The target is the bacterial RNA-binding protein KhpA.

Target sequence: MEDAMLEFIEQAIKLLVDKPDEVNVDVVETEQRLIYELTVGEGDYGKVIGKQGRNISALRTLVFAINAKEGGKRARLDVID

Starting nanobody, numbered sequentially along its chain: QVQLVESGGGLVQPGGSLRLSCVDSRSLSGVDESNWYRQAPGKERELVAALLNNGLTNYADSVKGRFTISRDNAKNTVYLQMRDLKPEDTAVYYCNLESWFSPADDPWGQGTQVTVSS

This is the structural model for those sequences.
């Protein structure tokens, strides 16, 4: 796979939501960041975020750690509502 | 309004040390990532160090083992401790504080100049 981070995010989110076929991740590059923009099906936003944001915060922590180990442009995960 | 102030720069000899400070009028309690970037003349701005609110760090290879990022929530201050400075560390250093639940579009501050020269 050419983008292991993209695949990791997609698979993790598909396991959290009710409508896995509606999960989409777009990659946007800016000067400073590589932004993984996540969209999910209607009703699934809360499942991605989790109670008190615990799900999305855990995922973002892993994205940070993986990116720090691998190097390259800094990754950021954004959930598009 | 966001008012980031970087300080602590100066002229230092090779092998010297400096500690940069980054103070924001806002509390650090909402800050998920604290970052230091630098920009040398004629070069693009580059990441130097990043600190996540849970203590994880990301350092540029060129500064690993020499620079340490930290934060003091009681003082609302983020630090960059620089040791064993080299001429290639000469740059303007910029602080950047981000929340994961807000757009990453805060303007850059003026920065603080670090010059390493004999």
């Amino acid at each position: 796979m050419e983008d292991a981070m993209l695949e990791f995010i997609e698979q993790a989110i598909k396991l959290l939501v009710d409508k896995p076929d509606e999960v989409n991740v777009d990659v946007v590059e800016t000067e400073q960041r590589l932004i993984y923009e996540l969209t999910v099906g209607e009703g699934d936003y809360g499942k991605v975020i989790g109670k008190q944001g615990r799900n999305i915060s855990a995922l973002r922590t892993l994205v940070f750690a993986i990116n720090a180990k691998e190097g390259g442009k800094r990754a950021r995960l954004d959930v598009i509502d | 309004q966001v008012q980031l102030v970087e300080s602590g720069g100066g002229l230092v000899q090779p092998g010297g040390s400096l500690r940069l400070s980054c103070v924001d009028s806002r509390s650090l309690s909402g800050v998920d990532e604290s970052n230091w970037y630098r920009q040398a003349p004629g070069k693009e701005r580059e990441l130097v160090a990043a600190l996540l609110n849970n203590g994880l760090t990301n350092y540029a290879d060129s500064v690993k083992g020499r620079f340490t990022i930290s934060r003091d929530n009681a003082k609302n201050t983020v630090y960059l401790q620089m040791r064993d400075l080299k001429p290639e560390d000469t740059a303007v250093y910029y602080c950047n504080l981000e929340s994961w639940f807000s757009p990453a579009d805060d303007p850059w501050g003026q920065g603080t100049q670090v010059t390493v020269s004999s």

All structures and binding effects described here are computed predictions, not laboratory measurements.

The first mutant carries S99N in the binder's CDR3, where the serine's backbone hydrogen-bonds to target R76. Predicted affinity is maintained. Asparagine only grazes R76, which suggests that this bond is dispensable. With no gain, the starting sequence remains the working design.

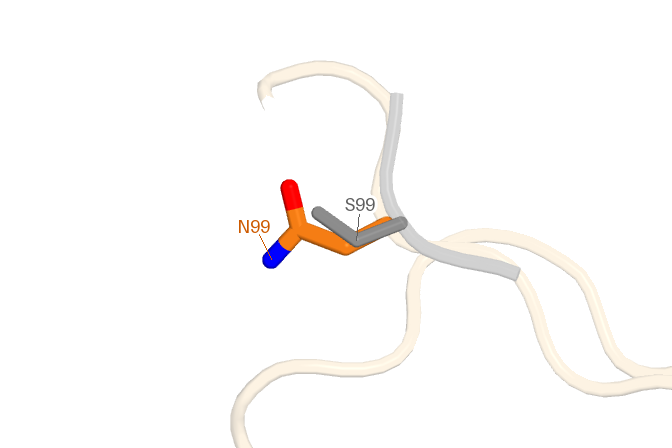
S99N, with the old side chain gray and the new one orange; target residues, blue in close-ups, are too distant to appear here. Here and below, any dashes link polar atoms that lie close in one sampled model; the text counts only contacts that most of the models share.

L56M changes a CDR2 leucine that rests on target F64. With this mutation present, the binder's modelled hold stays about the same. Methionine reaches target T61 and A65 as well, but ordering its flexible chain may offset the wider contact.

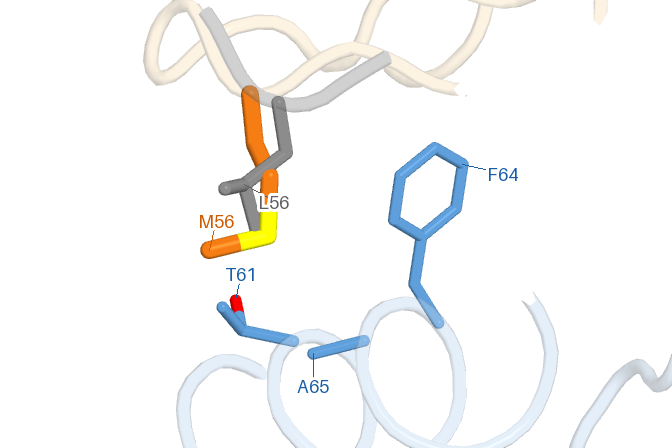
L56M beside target T61, F64 and A65.

E98Y replaces a CDR3 glutamate that forms salt bridges with target R33 and R76. The mutant is predicted to stick about as well as the working design. Tyrosine lies against R76, and binder Y37 and S102 lose hydrogen bonds. New contacts, from binder A50 to target R74 and binder N96 to target R33, may compensate.

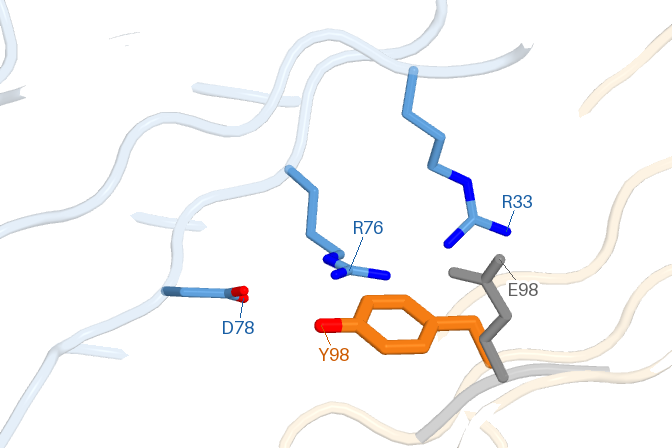
E98Y with target R33, R76 and D78.

E33Q and T57L come together. In CDR1, E33 pairs with target R33 and R74 and touches F64; in CDR2, T57 only brushes target F64 and A68. With both in place, computed binding falls sharply, and no reliable bound arrangement emerges. Losing the charge between two arginines is a plausible cause, though T57L may contribute.

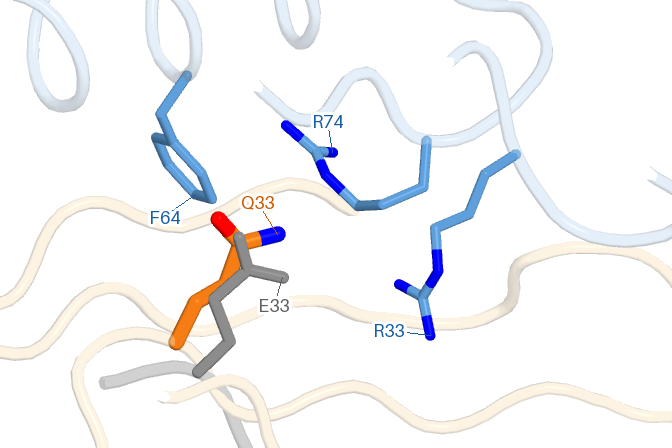
E33Q with target R33, F64 and R74.

N58W enlarges a CDR2 residue that sits against target A68. With it applied, binding is expected to be reduced. Tryptophan covers target F64 and A68, but binder E33 loses its salt bridge to target R33, and binder N35 and Y37 lose their hydrogen bonds to target R74. In this setting, the ring seems to fit at the expense of the polar network.

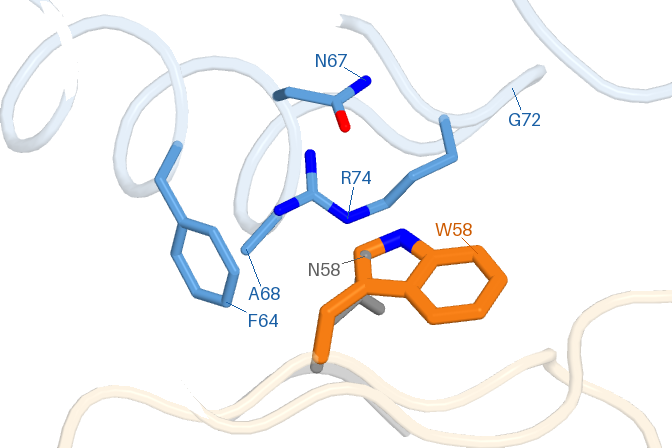
N58W among target F64, N67, A68, G72 and R74.

S99I returns to the serine whose backbone bonds to target R76. Predicted affinity worsens. Isoleucine makes no lasting contact, and binder S102 also loses its backbone bond to R76. Since asparagine is tolerated here, branching close to the backbone may be what disturbs the loop.

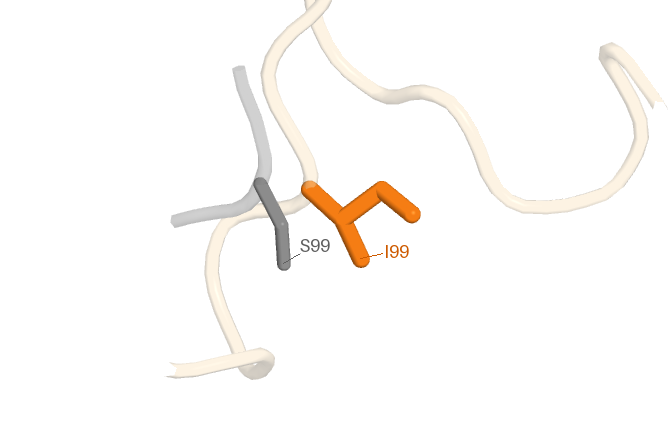
S99I, with no target residue near enough to show.

E33S and E98Y replace two binder glutamates, the first paired with target R33 and R74, the second with R33 and R76. With both present, the binder's hold is predicted to loosen greatly. The complex has no dependable modelled structure. E98Y alone is neutral, so suspicion falls on E33S or on losing both charges at once.

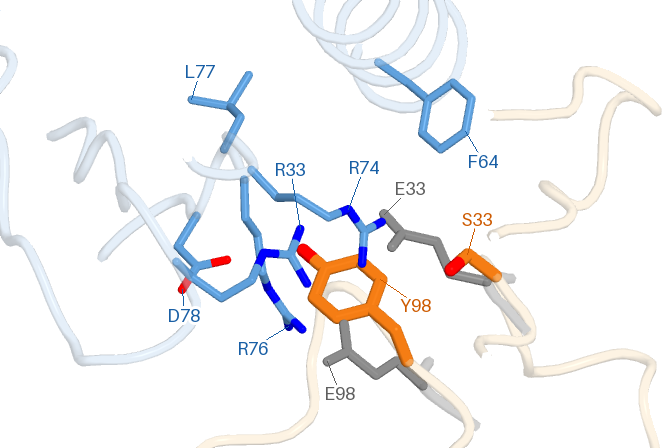
E33S and E98Y overlaid on the earlier pose, with target R33, F64, R74 and R76.

N35Q lengthens a CDR1 side chain that hydrogen-bonds to target R74. The binder bearing it is computed to stick about as well as the working design. Glutamine merely skims target R33, binder Y37 loses its bond to R74, and binder W100 moves its backbone bond from target R60 to R76. The neutral hydrogen bonds to R74 appear expendable here.

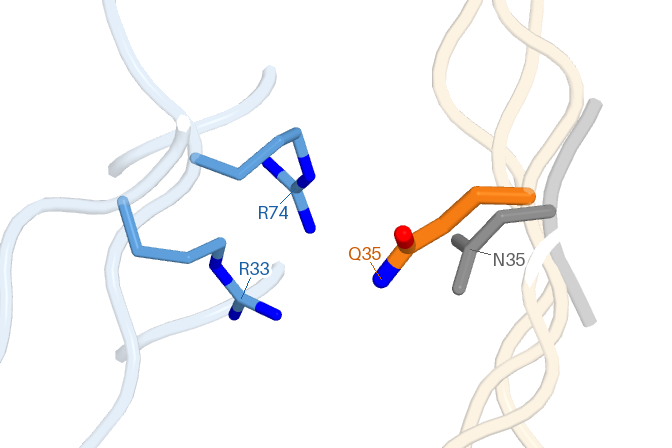
N35Q near target R33 and R74.

S99A removes the hydroxyl from the binder serine that contacts target R76 through its backbone. With alanine in place, predicted binding stays level. That backbone bond survives, although the one from binder W100 to target R60 is lost, so the hydroxyl seems unnecessary.

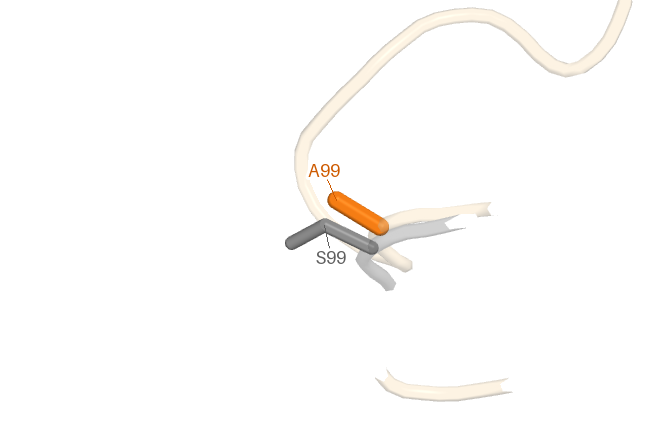
S99A, with no target residue in drawing range.

N53I and L56F both alter CDR2, where N53 has no stable target contact and L56 leans on target F64. With the pair applied, modelled binding is reduced. Isoleucine finds no steady partner, while phenylalanine meets target T61 and F64. These contacts do not explain the decline.

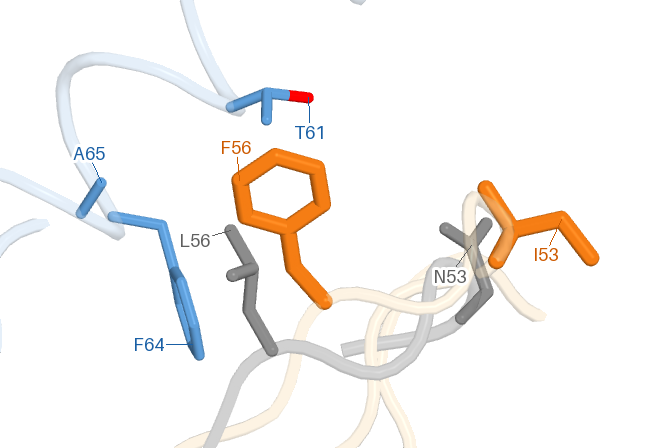
N53I and L56F with target T61, F64 and A65.

L52F and F101L change two hydrophobic contacts: binder L52 lies on target T61 and F64, and binder F101 on target I56. Predicted affinity worsens greatly, and the binder cannot be placed with confidence. A ring at position 52 might crowd the interface, but the two effects cannot be separated.

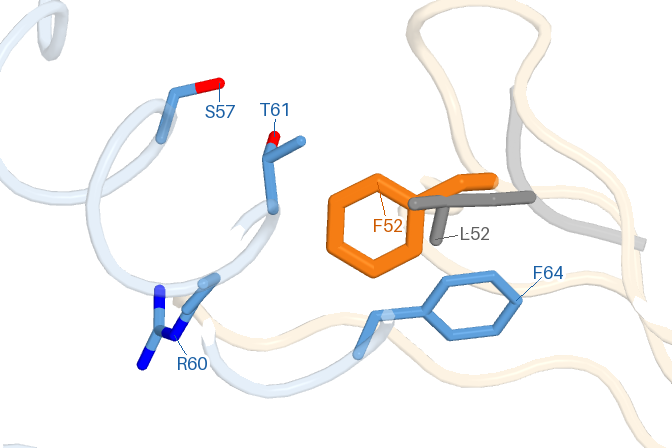
L52F with target S57, R60, T61 and F64.

F101G removes the CDR3 ring that touches target I56. Provided glycine is present, the binder's hold is predicted to tighten, and this mutant becomes the working design. The G101 backbone bonds to target D78. Binder W100 gives up its bond to target R60 and settles against R76, while binder D105 bonds to target T30 and the E31 backbone. Glycine's flexibility probably lets the loop seat differently.

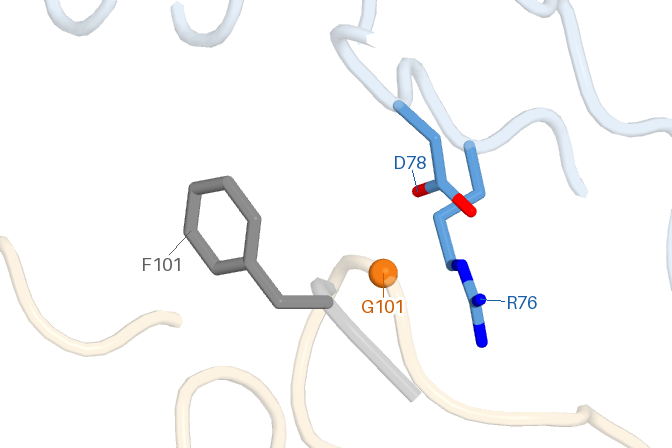
F101G with target R76 and D78, the old binder overlaid on the new pose.

N54F replaces a CDR2 asparagine that hydrogen-bonds to target T61. The mutant is predicted to stick better than the working design and is carried forward. The ring lies against target S57 and R60, and binder A104 gains a backbone bond to target T30. Covering the arginine's long side chain may outweigh the contacts that binder A50 and L52 lose with target F64, and binder N58 with target A68.

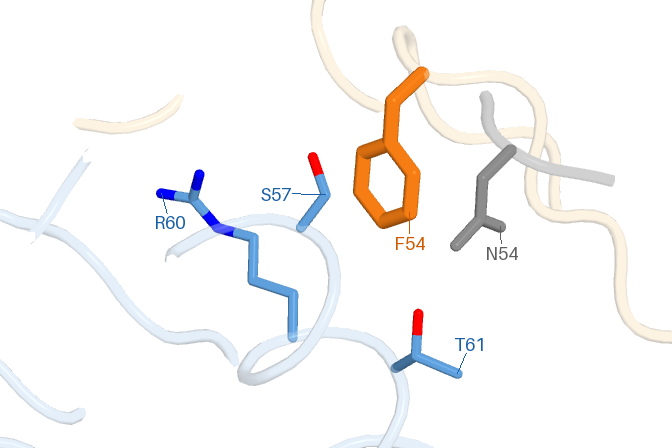
N54F beside target S57, R60 and T61.

S102H changes a CDR3 serine whose backbone bonds to target R76. With histidine in place, computed binding falls steeply. No trustworthy pose results, perhaps because a backbone this close to the target leaves little room for a ring.

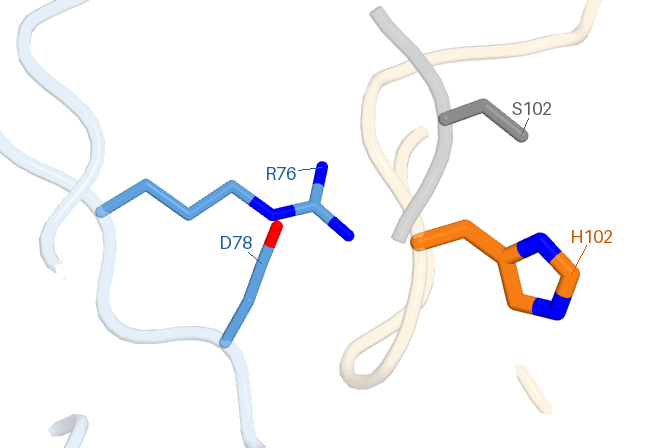
S102H near target R76 and D78.

N96S, E98Q and A104G all lie in CDR3. N96 has no steady partner, E98 bridges target R33 and R76, and A104 contacts target T30 and R33. With all three applied, binding is expected to be much reduced. S96 and Q98 hydrogen-bond to R33, G104 scarcely reaches the target, and the pose shifts. Binder E33 loses its bridge to R33, and binder N35 and Y37 their bonds to target R74. The combined polar losses may be responsible.

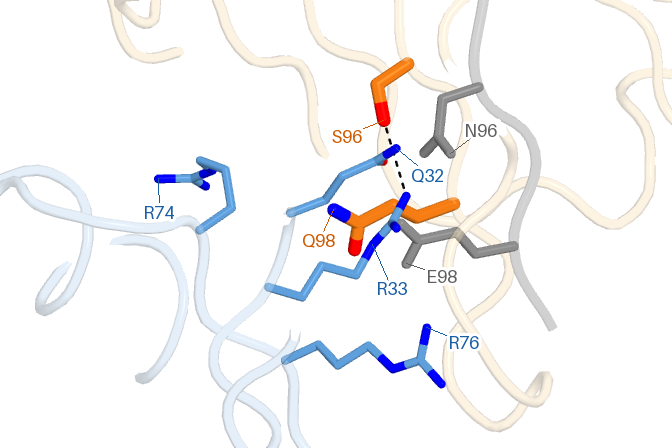
E98Q and N96S with target Q32, R33, R74 and R76.

E33A, F54L and E98D alter the binder glutamates that engage target R33, R74 and R76, plus the ring on target S57 and R60. Predicted affinity worsens greatly. In a shifted pose, D98 keeps both salt bridges and binder D32 gains one with target R60, but A33 only touches target F64 and L54 has no lasting contact. Losing the E33 charge, the F54 ring or both likely matters most.

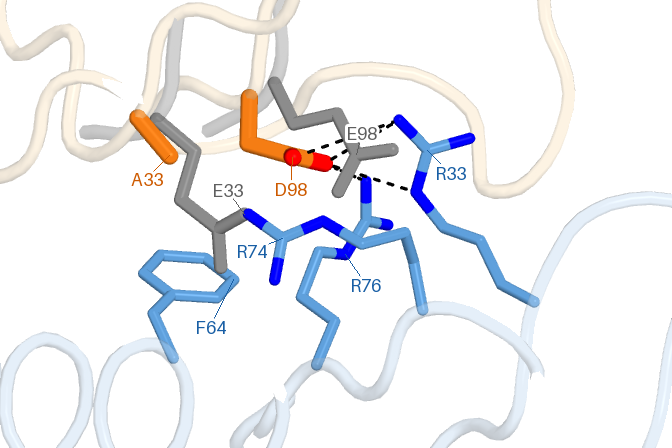
E98D and E33A with target R33, F64, R74 and R76, the old binder overlaid on the new pose.

L56F and S102G change a binder leucine now resting on target T61 and the serine backbone-bonded to target R76. Provided both are present, the modelled hold tightens, and both join the working design. F56 spans target T61 and F64, and G102 keeps the backbone bond. Binder A50 regains target F64, and binder D105 bonds to target T30 and E31 as binder A104 releases T30. L56F fared worse alongside N53I, so its context probably matters, and neither mutation earns sole credit.

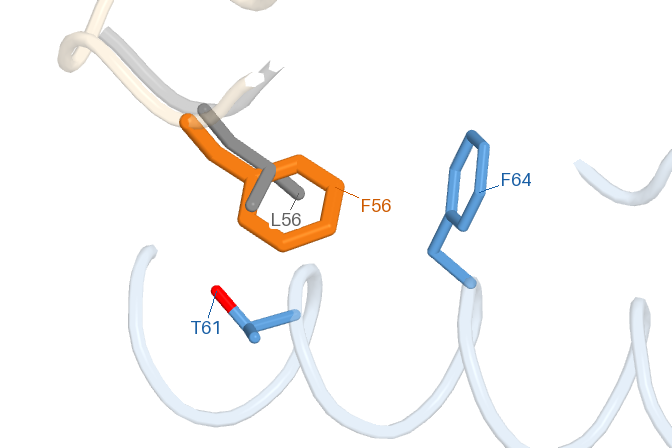
L56F against target T61 and F64.

N35W and D106Y replace a binder asparagine bonded to target R74 and an aspartate that just grazes target Q32. The binder bearing them is predicted to stick far worse than the working design, with no convincing bound geometry. Position 35 accepts glutamine, but tryptophan may be too large beside the arginines; D106Y could also contribute.

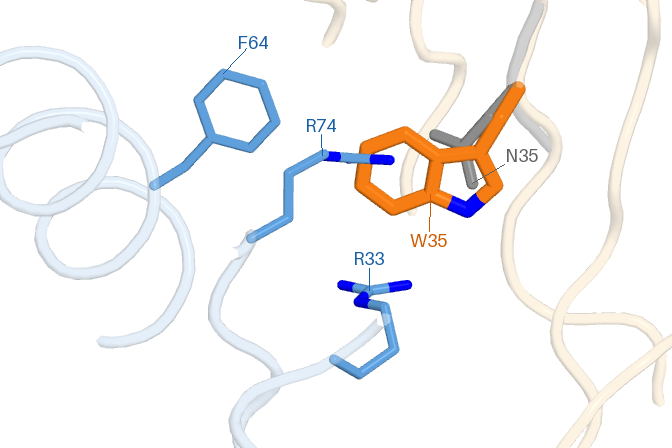
N35W overlaid on the earlier pose, with target R33, F64 and R74.

G30D, V31I and N58W combine two CDR1 positions lacking steady target contact with the CDR2 asparagine, which now touches target F64. With these in place, predicted binding rises, and all three are kept. D30 and I31 still have no stable partner, while W58 covers target F64 and A68. N58W alone hurt the starting design, so either the intervening mutations or the CDR1 pair may account for the difference.

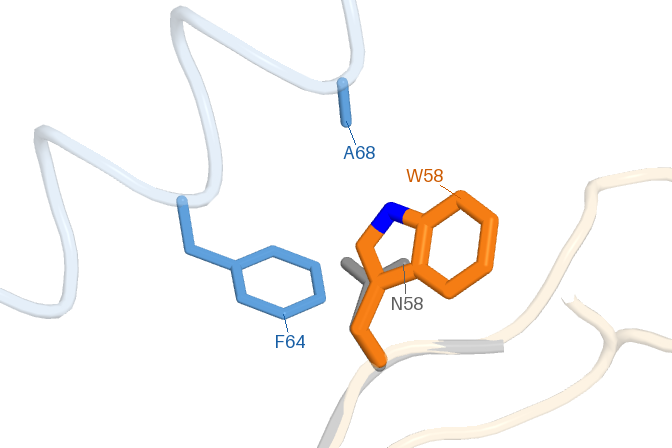
N58W against target F64 and A68.

The best design carries G30D, V31I, N54F, L56F, N58W, F101G and S102G. It is predicted to bind far better than the start, through a confidently modelled interface.

Final sequence: QVQLVESGGGLVQPGGSLRLSCVDSRSLSDIDESNWYRQAPGKERELVAALLNFGFTWYADSVKGRFTISRDNAKNTVYLQMRDLKPEDTAVYYCNLESWGGPADDPWGQGTQVTVSS

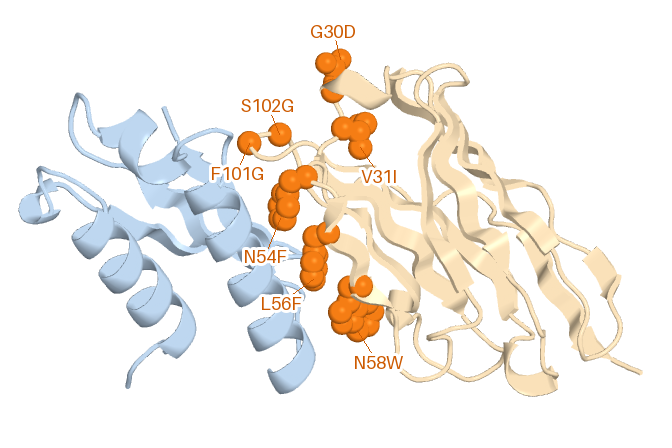
The final complex, with the target pale blue, the binder pale orange and side chains that differ from the start as orange spheres.

Against KhpA, the predictions favor acidic side chains facing target R33, R74 and R76. Binder E33 and E98 supply these, with N35 and Y37 adding hydrogen bonds to R74. E33 looks the more important to keep: every mutant lacking it fares far worse, though each carries other changes, whereas E98 can become tyrosine at no evident cost.

They also favor a hydrophobic CDR2 over the target helix bearing S57, R60, T61, F64 and A68. Aromatic rings at binder positions 54, 56 and 58 cover it, alongside the smaller A50 and L52. Only F54 shows a benefit as a single mutation; the other two appear to depend on their surroundings.

In CDR3, the predictions prefer glycines at 101 and 102, whose backbones bond to target D78 and R76. Binder W100 lies on target R60 and R76, and binder D105 engages the target loop from T30 to Q32. The binder changes to avoid are isoleucine at 99, histidine at 102 and, judging from combined mutations only, large rings at 35 or 52 and loss of the negative charge at 33.